A phenylalanine on a helix is the landmark of this site, with lysines close by and tyrosines on the neighbouring strand and loops. It belongs to a DUF3912 family protein from Bacillaceae, and the binder is an antibody Fv. Every structure and effect on binding here is a computer prediction, not a measurement.

The target: MEFDIVGKKAYLKYGPHSYQLGIIGRNKQGNSTEYSLTIDDVIHIEVELKELVLVDVSFKDFHDWCEKNGYMRY

The starting antibody: VH: EVQLVESGGGLVQPGGSLRLSCAASGFSLRDYGIHWVRQAPGKGLEWVGLIDLFWGEIIYDPKFQDRATISADNSKNTAYLQMNSLRAEDTAVYYCARQDGNRLDYWGQGTLVTVSS VL: DIQMTQSPSSLSASVGDRVTITCRASRDIKKLLNWYQQKPGKAPKVLIYYASRLFEGVPSRFSGSGSGTDYTLTISSLQPEDFATYYCLQTLIQPLTFGQGTKVEIK

Predicted structure:
């Protein structure tokens, strides 16, 4: 069964929005990043995957998903 | 089975240094975050910092940043905490713990560092 | 930094008692709060994560609740093995910060 991070709860590790929990969304073509966090249904923040901590997804599952989708490990 | 084992504690004179090890088994260090947490005798828990090998990130509580270095060796599945300029108040049991999601789910047994003259 | 304040610092209770421990954050932590149990000479063990979710293998007499700044750990019927020190931990903002701990002792 294919796993996707879109719709999962997450927060950011750092930056001006590091204190806020949101839902992961996929950005439209033309945005500076592919993914976003939506906070309180009204604040949409463009994010990079390395900034995210998913609440309900193990780090291994998230990292496996990242690798399958072409994101490089350190 | 998931296991973390700390080692490298002992008696150190003030101003000295120690390097603590956190050997992981049952999981790959690259798939999880590793945190260092300490506890002075009879006191509460205090977060020192973390390493995330997947993204290559190392983060410290600012109060330790000038004298602590967290690192890891992937080939040995082992994380490290180097502490320098040790003082009496650094006497504590030092734990490493695995981060999965938003929780520290497995902890090692700890290694005691005693700083005294 | 987020300050975490636990209440009470200690309590005495009997087997079978309902025990409530509270943790207050200096700001909204969005339910990113965990509870840990620590017995003397042992490492902490996670009981509750995301404020109310029971970690695998933890007895159902443990429960967590709260939102915003105020969080509670409840033990519905205290057992002999539950005499320990309990810590909350906020995981929203680095540095991660623990409450000062609550020691639960035999009355």
């Amino acid at each position: 069964m294919e796993f996707d991070i879109v719709g999962k709860k997450a927060y950011l590790k750092y930056g001006p929005h590091s204190y806020q929990l949101g839902i992961i969304g996929r950005n439209k073509q033309g945005n500076s990043t592919e993914y976003s966090l939506t906070i309180d249904d009204v604040i949409h923040i463009e994010v990079e995957l390395k900034e995210l901590v998913l609440v309900d997804v193990s780090f291994k599952d998230f990292h496996d998903w990242c690798e399958k989708n072409g994101y490089m490990r350190y | 089975e998931v296991q973390l084992v700390e080692s490298g504690g002992g008696l150190v004179q003030p101003g000295g240094s120690l390097r603590l090890s956190c050997a992981a088994s049952g999981f790959s260090l690259r798939d999880y975050g590793i945190h260092w947490v300490r506890q002075a005798p009879g006191k509460g828990l205090e977060w020192v910092g973390l390493i995330d090998l997947f993204w290559g990130e190392i983060i410290y509580d600012p109060k330790f940043q000038d004298r602590a270095t967290i690192s890891a060796d992937n080939s040995k599945n082992t994380a490290y905490l180097q502490m320098n300029s040790l003082r009496a108040e650094d006497t504590a049991v030092y734990y490493c713990a695995r981060q999965d999601g938003n929780r520290l789910d497995y902890w090692g047994q700890g290694t005691l560092v005693t700083v005294s003259s | 930094d987020i300050q975490m304040t636990q209440s009470p610092s200690s309590l005495s209770a009997s087997v079978g008692d309902r025990v409530t421990i509270t943790c207050r954050a200096s700001r909204d932590i969005k339910k990113l709060l965990n509870w840990y149990q620590q017995k003397p000479g042992k490492a902490p063990k996670v009981l509750i994560y995301y404020a109310s979710r029971l970690f695998e293998g933890v007895p159902s007499r443990f429960s967590g609740s709260g939102s915003g700044t105020d969080y509670t750990l409840t033990i519905s019927s205290l057992q002999p093995e539950d005499f320990a020190t309990y810590y909350c931990l906020q995981t929203l903002i680095q540095p991660l910060t623990f409450g000062q701990g609550t020691k639960v002792e035999i009355k």

Numbering runs sequentially along each chain. Antibody residues are marked heavy or light, and unmarked ones are the target's. Each mutant is compared with the baseline, the best design so far.

What does heavy Y32E do? Heavy Tyr32, in CDR-H1, lies against Lys60.

Result: The mutant is predicted to bind worse, and no reliable pose emerges. Glutamate could in principle pair with the lysine, but the ring's broad surface probably matters more.

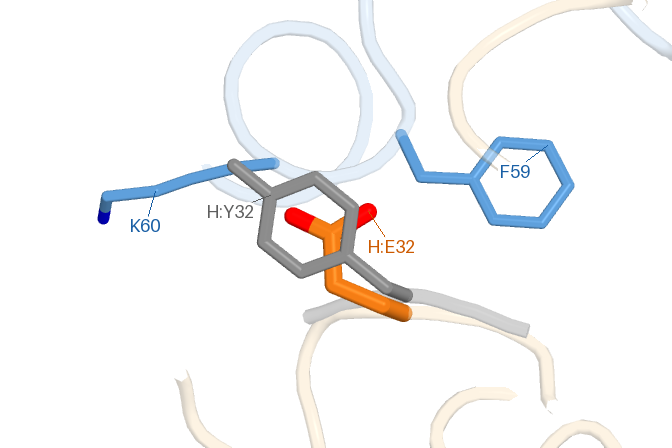
Heavy Y32E near Phe59 and Lys60, with the old side chain gray, the new one orange and target residues blue. These views use one predicted model apiece and draw its polar contacts as dashes; the description keeps to bonds found in a majority of the models.

How does light L92F fare? Light Leu92, in CDR-L3, rests on Tyr19.

Result: Predicted binding hardly changes, so leucine stays. The ring reaches Tyr11, Ser18, Tyr19 and Gln20, but light Tyr50 loses Leu21, perhaps cancelling any gain.

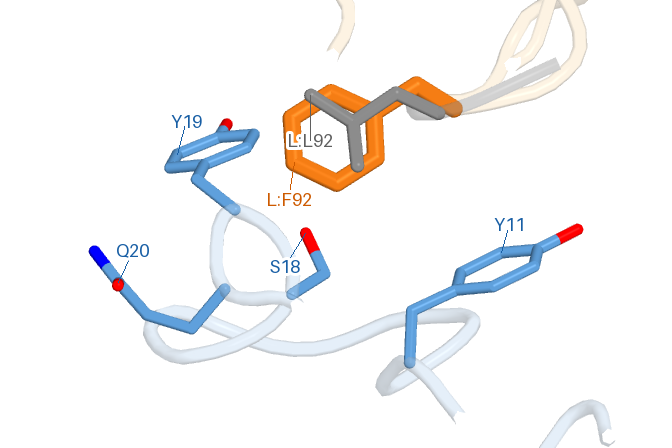
Light L92F with Tyr11, Ser18, Tyr19 and Gln20.

What about heavy W55Y? Heavy Trp55, in CDR-H2, covers Leu49, Lys50 and Cys66.

Result: This replacement is expected to hurt, and the complex cannot be placed with confidence. Tyrosine may be too small and polar to span the patch as the indole does.

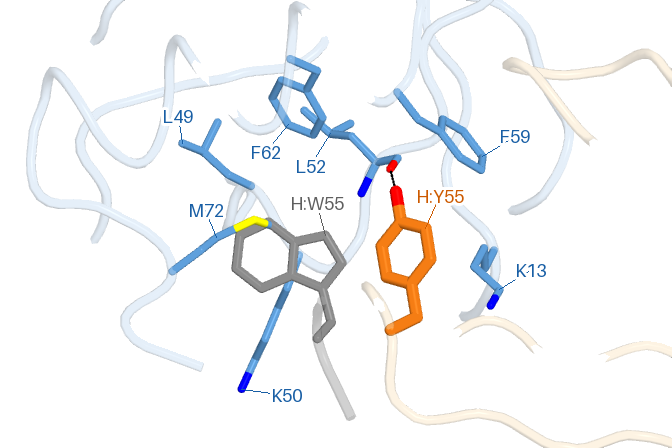
Heavy W55Y near Leu49, Lys50 and Met72.

What happens with heavy G101T? Heavy Gly101, in CDR-H3, only grazes Val53, Leu54, Val57 and Phe59.

Result: The mutant is predicted to bind better and becomes the baseline. Threonine settles against Val55, probably filling space that glycine leaves empty. Heavy Arg30 also no longer sits near the like charge of Arg73.

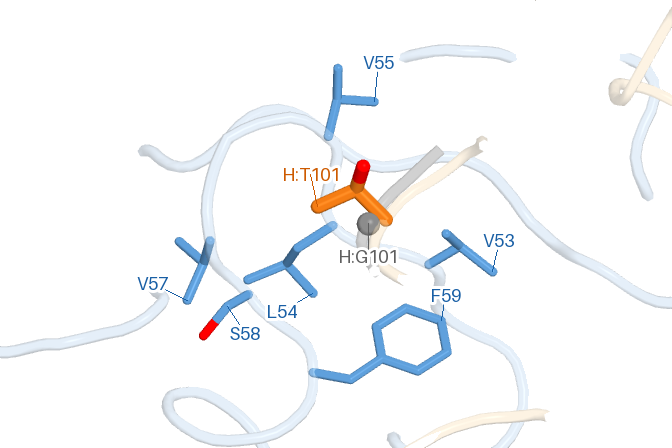
Heavy G101T among Val53, Val55, Val57 and Phe59.

What does light L92F do on this baseline? Here light Leu92 just brushes Tyr11, Leu12, Ser18 and Gln20.

Result: It is now expected to hurt. The ring merely skims Tyr14, Gly15 and His17, while heavy Phe54 loses Met72, heavy Thr101 loses Val55 and light Lys30 loses Leu21. In both backgrounds, the extra bulk seems to cost contacts elsewhere.

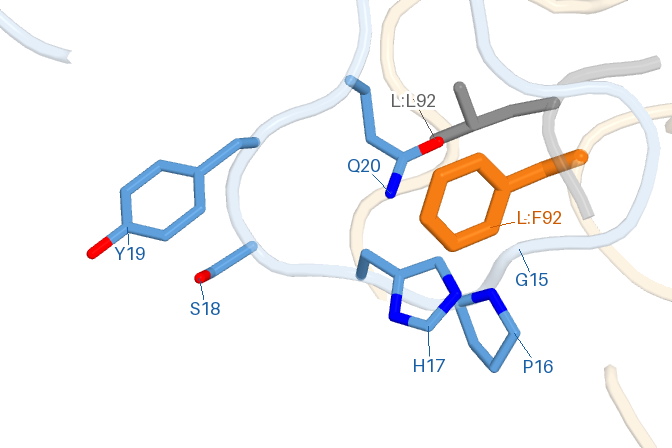
Light L92F beside the stretch from Gly15 to Gln20.

And light I93R? Light Ile93, next along CDR-L3, makes only glancing contact with Gly15.

Result: The prediction is about even, and the baseline stands. Arginine leans on Tyr19, and the backbone of light Thr91 gains a hydrogen bond to Tyr11, without an overall benefit.

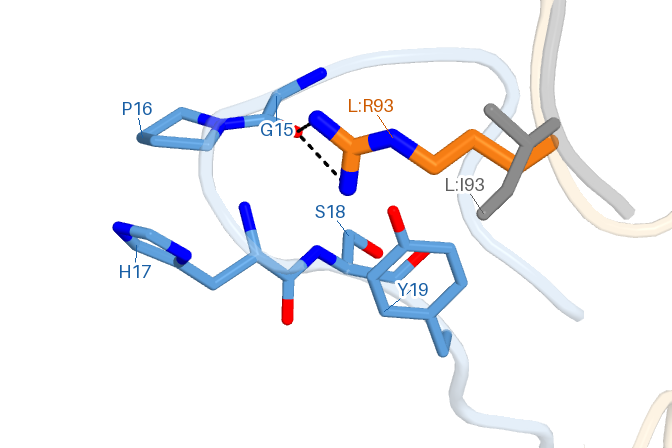
Light I93R near Gly15, Ser18 and Tyr19.

Where does heavy L29I lead? Heavy Leu29, in CDR-H1, has no lasting contact with the target.

Result: Binding is predicted to weaken. Isoleucine makes no steady contact either, yet light Tyr50 loses Val55 and light Gln94 loses its hydrogen bond to the Lys13 backbone. This position usually supports the loop from within, so an indirect effect is plausible.

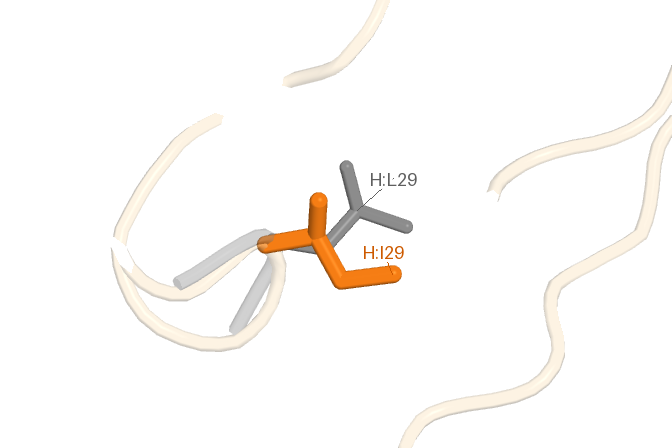
Heavy L29I, with no target residue close enough to draw.

How about heavy Q99E? Heavy Gln99, in CDR-H3, sits against Phe59.

Result: The mutant is predicted to bind worse. Glutamate keeps Phe59, heavy Tyr32 gains Lys60, and heavy Thr101 bonds to the Val57 backbone. However, heavy Asp52 loses its salt bridge to Lys13, and heavy Glu57 and Ile59 stop resting on Tyr14. A charge may be costly beside the greasy ring.

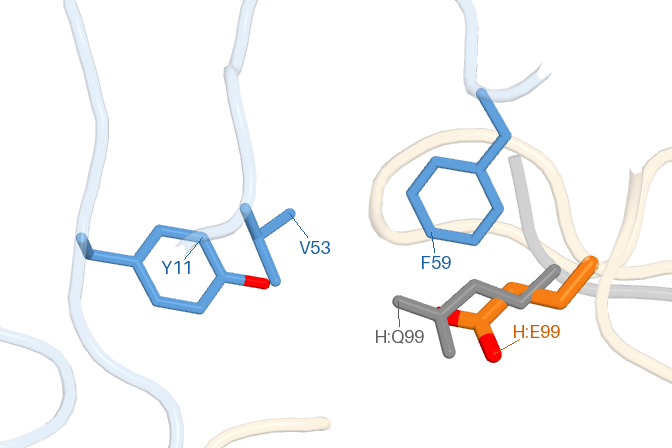
Heavy Q99E with Tyr11, Val53 and Phe59.

What comes of heavy F54T? Heavy Phe54, in CDR-H2, lies across His63, Cys66, Glu67 and Met72.

Result: Weaker binding is expected. Threonine reaches only His63 and Met72, and seems too short to cover the helix face. Heavy Trp55 picks up Met72, and heavy Asp31 bonds to His63 through its side chain instead of its backbone.

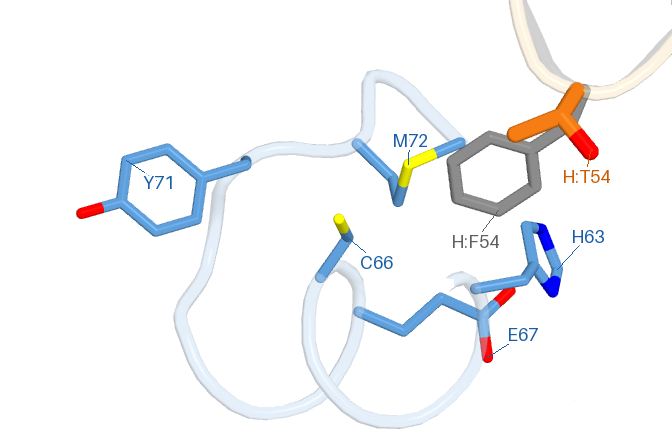
Heavy F54T beside His63, Cys66, Glu67 and Met72.

What is the effect of heavy T101I? Heavy Thr101 nestles against Val55.

Result: The replacement is expected to hurt. Isoleucine touches Val55, Val57 and Ser58, but heavy Phe54 loses Met72, heavy Ile59 loses Tyr14 and light Lys30 loses Leu21. Its added bulk or missing hydroxyl could be responsible.

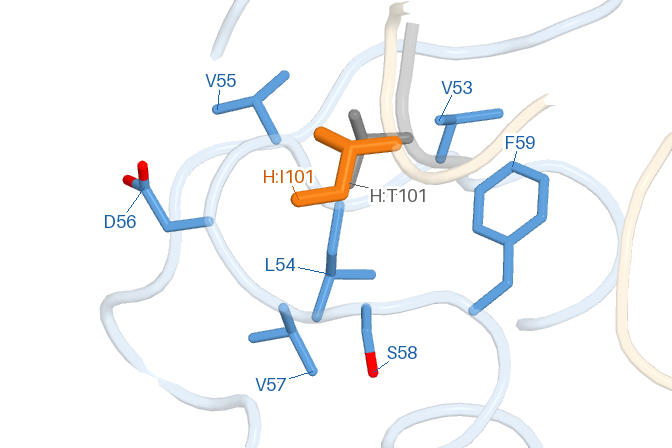
Heavy T101I along the stretch from Val53 to Phe59.

How does heavy R30N compare? Heavy Arg30, in CDR-H1, lightly brushes His63, Glu67, Met72 and Tyr74.

Result: No real change is predicted, and arginine stays. Asparagine only grazes His63, and heavy Asp31 loses its backbone hydrogen bond there. This position appears to carry little load.

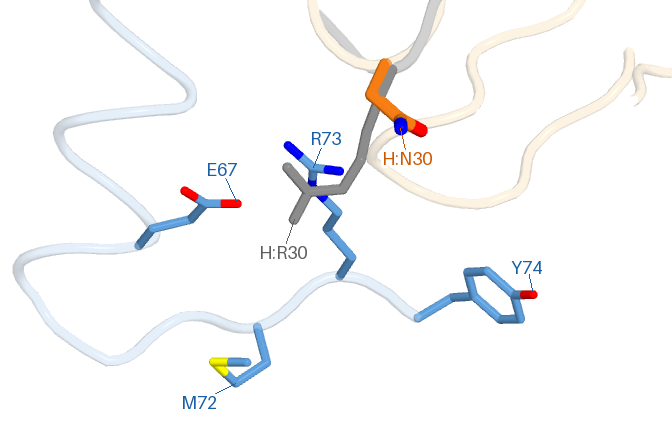
Heavy R30N near Glu67, Met72, Arg73 and Tyr74.

What about heavy T101V? Threonine, which touches Val55, gives way to a side chain of nearly the same shape.

Result: This mutant is predicted to bind worse. Valine keeps Val55, but heavy Tyr32 loses Phe59, heavy Phe54 loses Met72 and heavy Glu57 no longer lies against Tyr14. With isoleucine also falling short, the hydroxyl looks useful, although it shows no hydrogen bond to the target in the baseline.

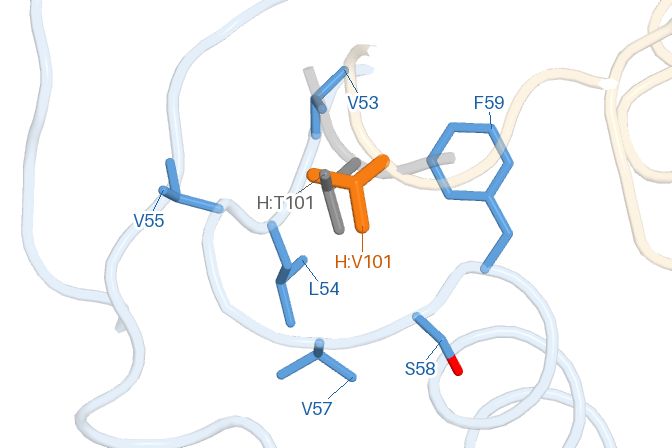
Heavy T101V near Val55, Val57 and Phe59.

What does light R53L bring? Light Arg53, in CDR-L2, forms a salt bridge with Asp56 but also lies near the positive Lys9.

Result: It is expected to hurt. Leucine scarcely reaches Val55 and the pose shifts. Light Lys30 and Leu32 gain Tyr19, while heavy Asp52 loses Lys13, heavy Phe54 loses Glu67 and heavy Trp55 loses Leu49. The Asp56 bridge probably helps orient the antibody, outweighing the nearby repulsion.

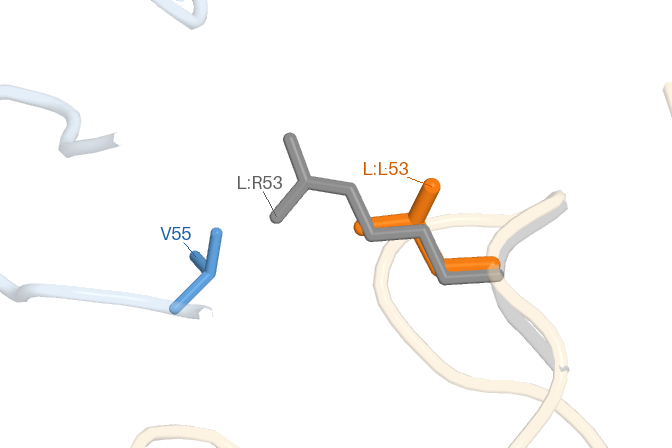
Light R53L near Val55, with the old binder laid onto the new pose.

What happens with light L32I? Light Leu32, in CDR-L1, rests against Tyr11.

Result: The replacement is expected to help and is carried forward. Isoleucine keeps Tyr11 and light Leu92 now joins it there, though heavy Ile59 loses Tyr14. Branching nearer the backbone may give a snugger fit around the ring.

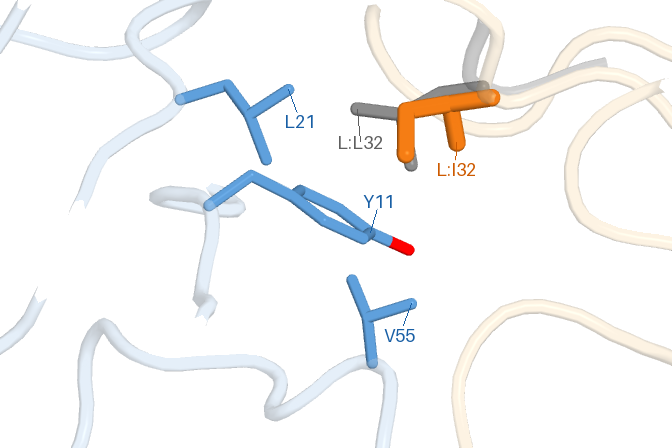
Light L32I with Tyr11, Leu21 and Val55.

And light I93L? In the current baseline, light Ile93 leans on Tyr19.

Result: Predicted binding is much the same, so isoleucine remains. Leucine makes the same contact. As arginine was also neutral, this position seems tolerant.

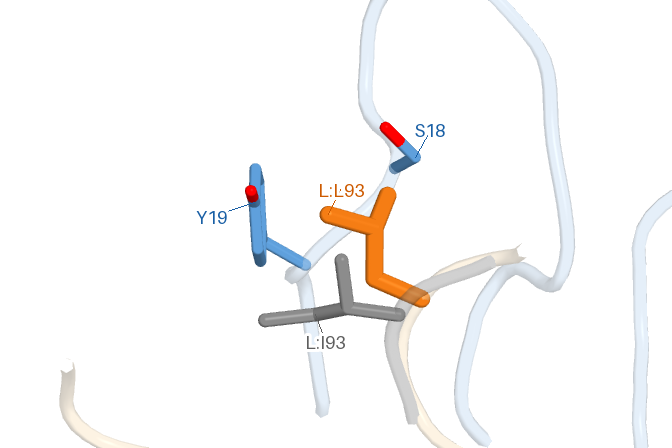
Light I93L beside Ser18 and Tyr19.

How does heavy G33N fare? Heavy Gly33, in CDR-H1, is just within reach of Phe59.

Result: The mutant is predicted to bind better and takes over as the baseline. Asparagine presses against Phe59, and heavy Ile59 regains Tyr14. A compact, neutral side chain probably closes a gap beside the ring.

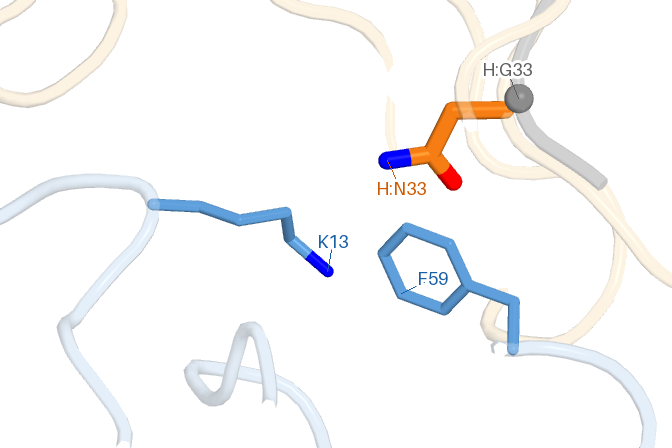
Heavy G33N with Lys13 and Phe59.

What does heavy Q99K do? Heavy Gln99 still lies against Phe59.

Result: Binding is predicted to be far worse. Lysine only skims Tyr11 and Phe59, heavy Tyr32 loses Phe59, and light Thr91 loses its hydrogen bond to Tyr11. Heavy Asp31 gains a backbone bond with Lys60, but heavy Arg30 again nears Arg73. Both charges have fared worse here, suggesting that the spot prefers a neutral residue.

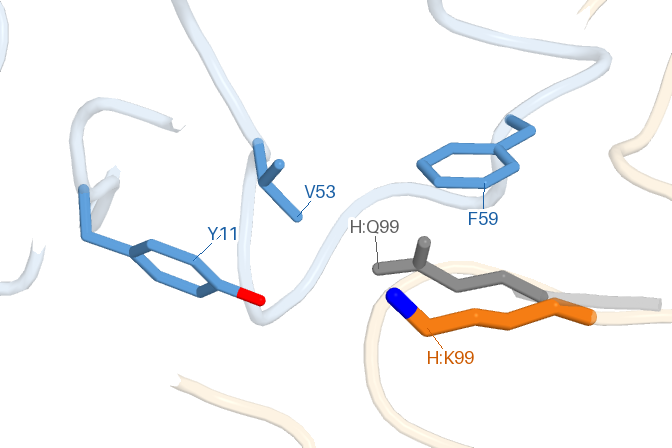
Heavy Q99K with Tyr11, Val53 and Phe59.

What about heavy D31Q? Heavy Asp31, in CDR-H1, lies against Lys60 and forms a salt bridge with it. Its backbone bonds to His63, and its charge sits near Asp64.

Result: This replacement is expected to hurt badly. Glutamine keeps the Lys60 contact and His63 bond but cannot form the bridge, which likely outweighs any relief from Asp64. Light Lys30 gains Tyr19, while heavy Glu57, Thr101 and Asn102 lose contacts with Tyr14, Val55 and Tyr11, respectively.

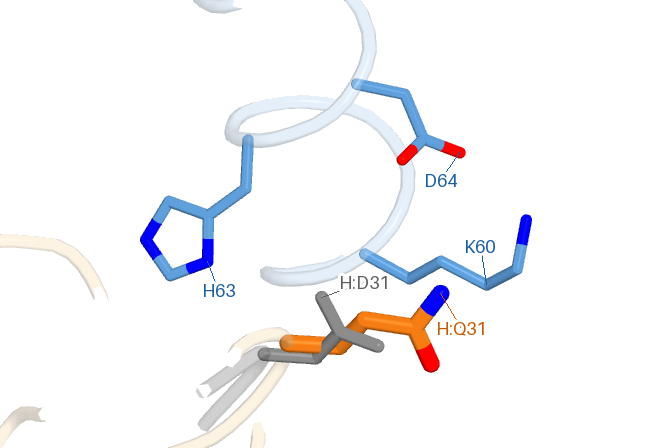
Heavy D31Q with Lys60, His63 and Asp64.

The best design combines heavy G33N+G101T with light L32I. It is predicted to bind far better than the start, with moderate confidence in the modelled interface.

Its sequences: VH: EVQLVESGGGLVQPGGSLRLSCAASGFSLRDYNIHWVRQAPGKGLEWVGLIDLFWGEIIYDPKFQDRATISADNSKNTAYLQMNSLRAEDTAVYYCARQDTNRLDYWGQGTLVTVSS VL: DIQMTQSPSSLSASVGDRVTITCRASRDIKKILNWYQQKPGKAPKVLIYYASRLFEGVPSRFSGSGSGTDYTLTISSLQPEDFATYYCLQTLIQPLTFGQGTKVEIK

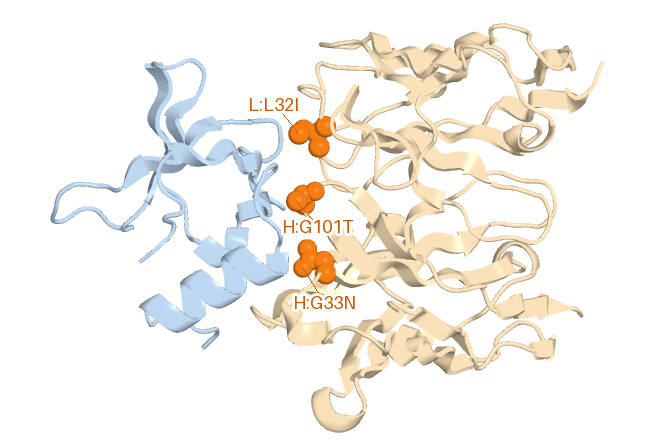
The final complex, target pale blue and binder pale orange, with side chains that differ from the start as orange spheres.

So what does this target want? The predictions favor close, uncharged company for Phe59, from heavy Tyr32, Asn33 and Gln99, with a small hydroxyl-bearing residue, heavy Thr101, against Val55. They favor large aromatics at heavy 54 and 55, covering the surface around Leu49, His63 and Cys66, and isoleucine at light 32 against Tyr11.

They also favor keeping heavy Asp31 paired with Lys60 and light Arg53 with Asp56, despite like charges nearby. Heavy Asp52 and Glu57 pair with Lys13 in the final model, though neither was varied. Heavy 30 and light 93 look flexible.

The changes to avoid, on these predictions, are smaller side chains at heavy 54 and 55, glutamate at heavy 32, either charge at heavy 99, purely hydrophobic residues at heavy 101 and isoleucine at heavy 29. Phenylalanine at light 92 is neutral at best, a reminder that a side chain can touch more of the target without improving predicted binding.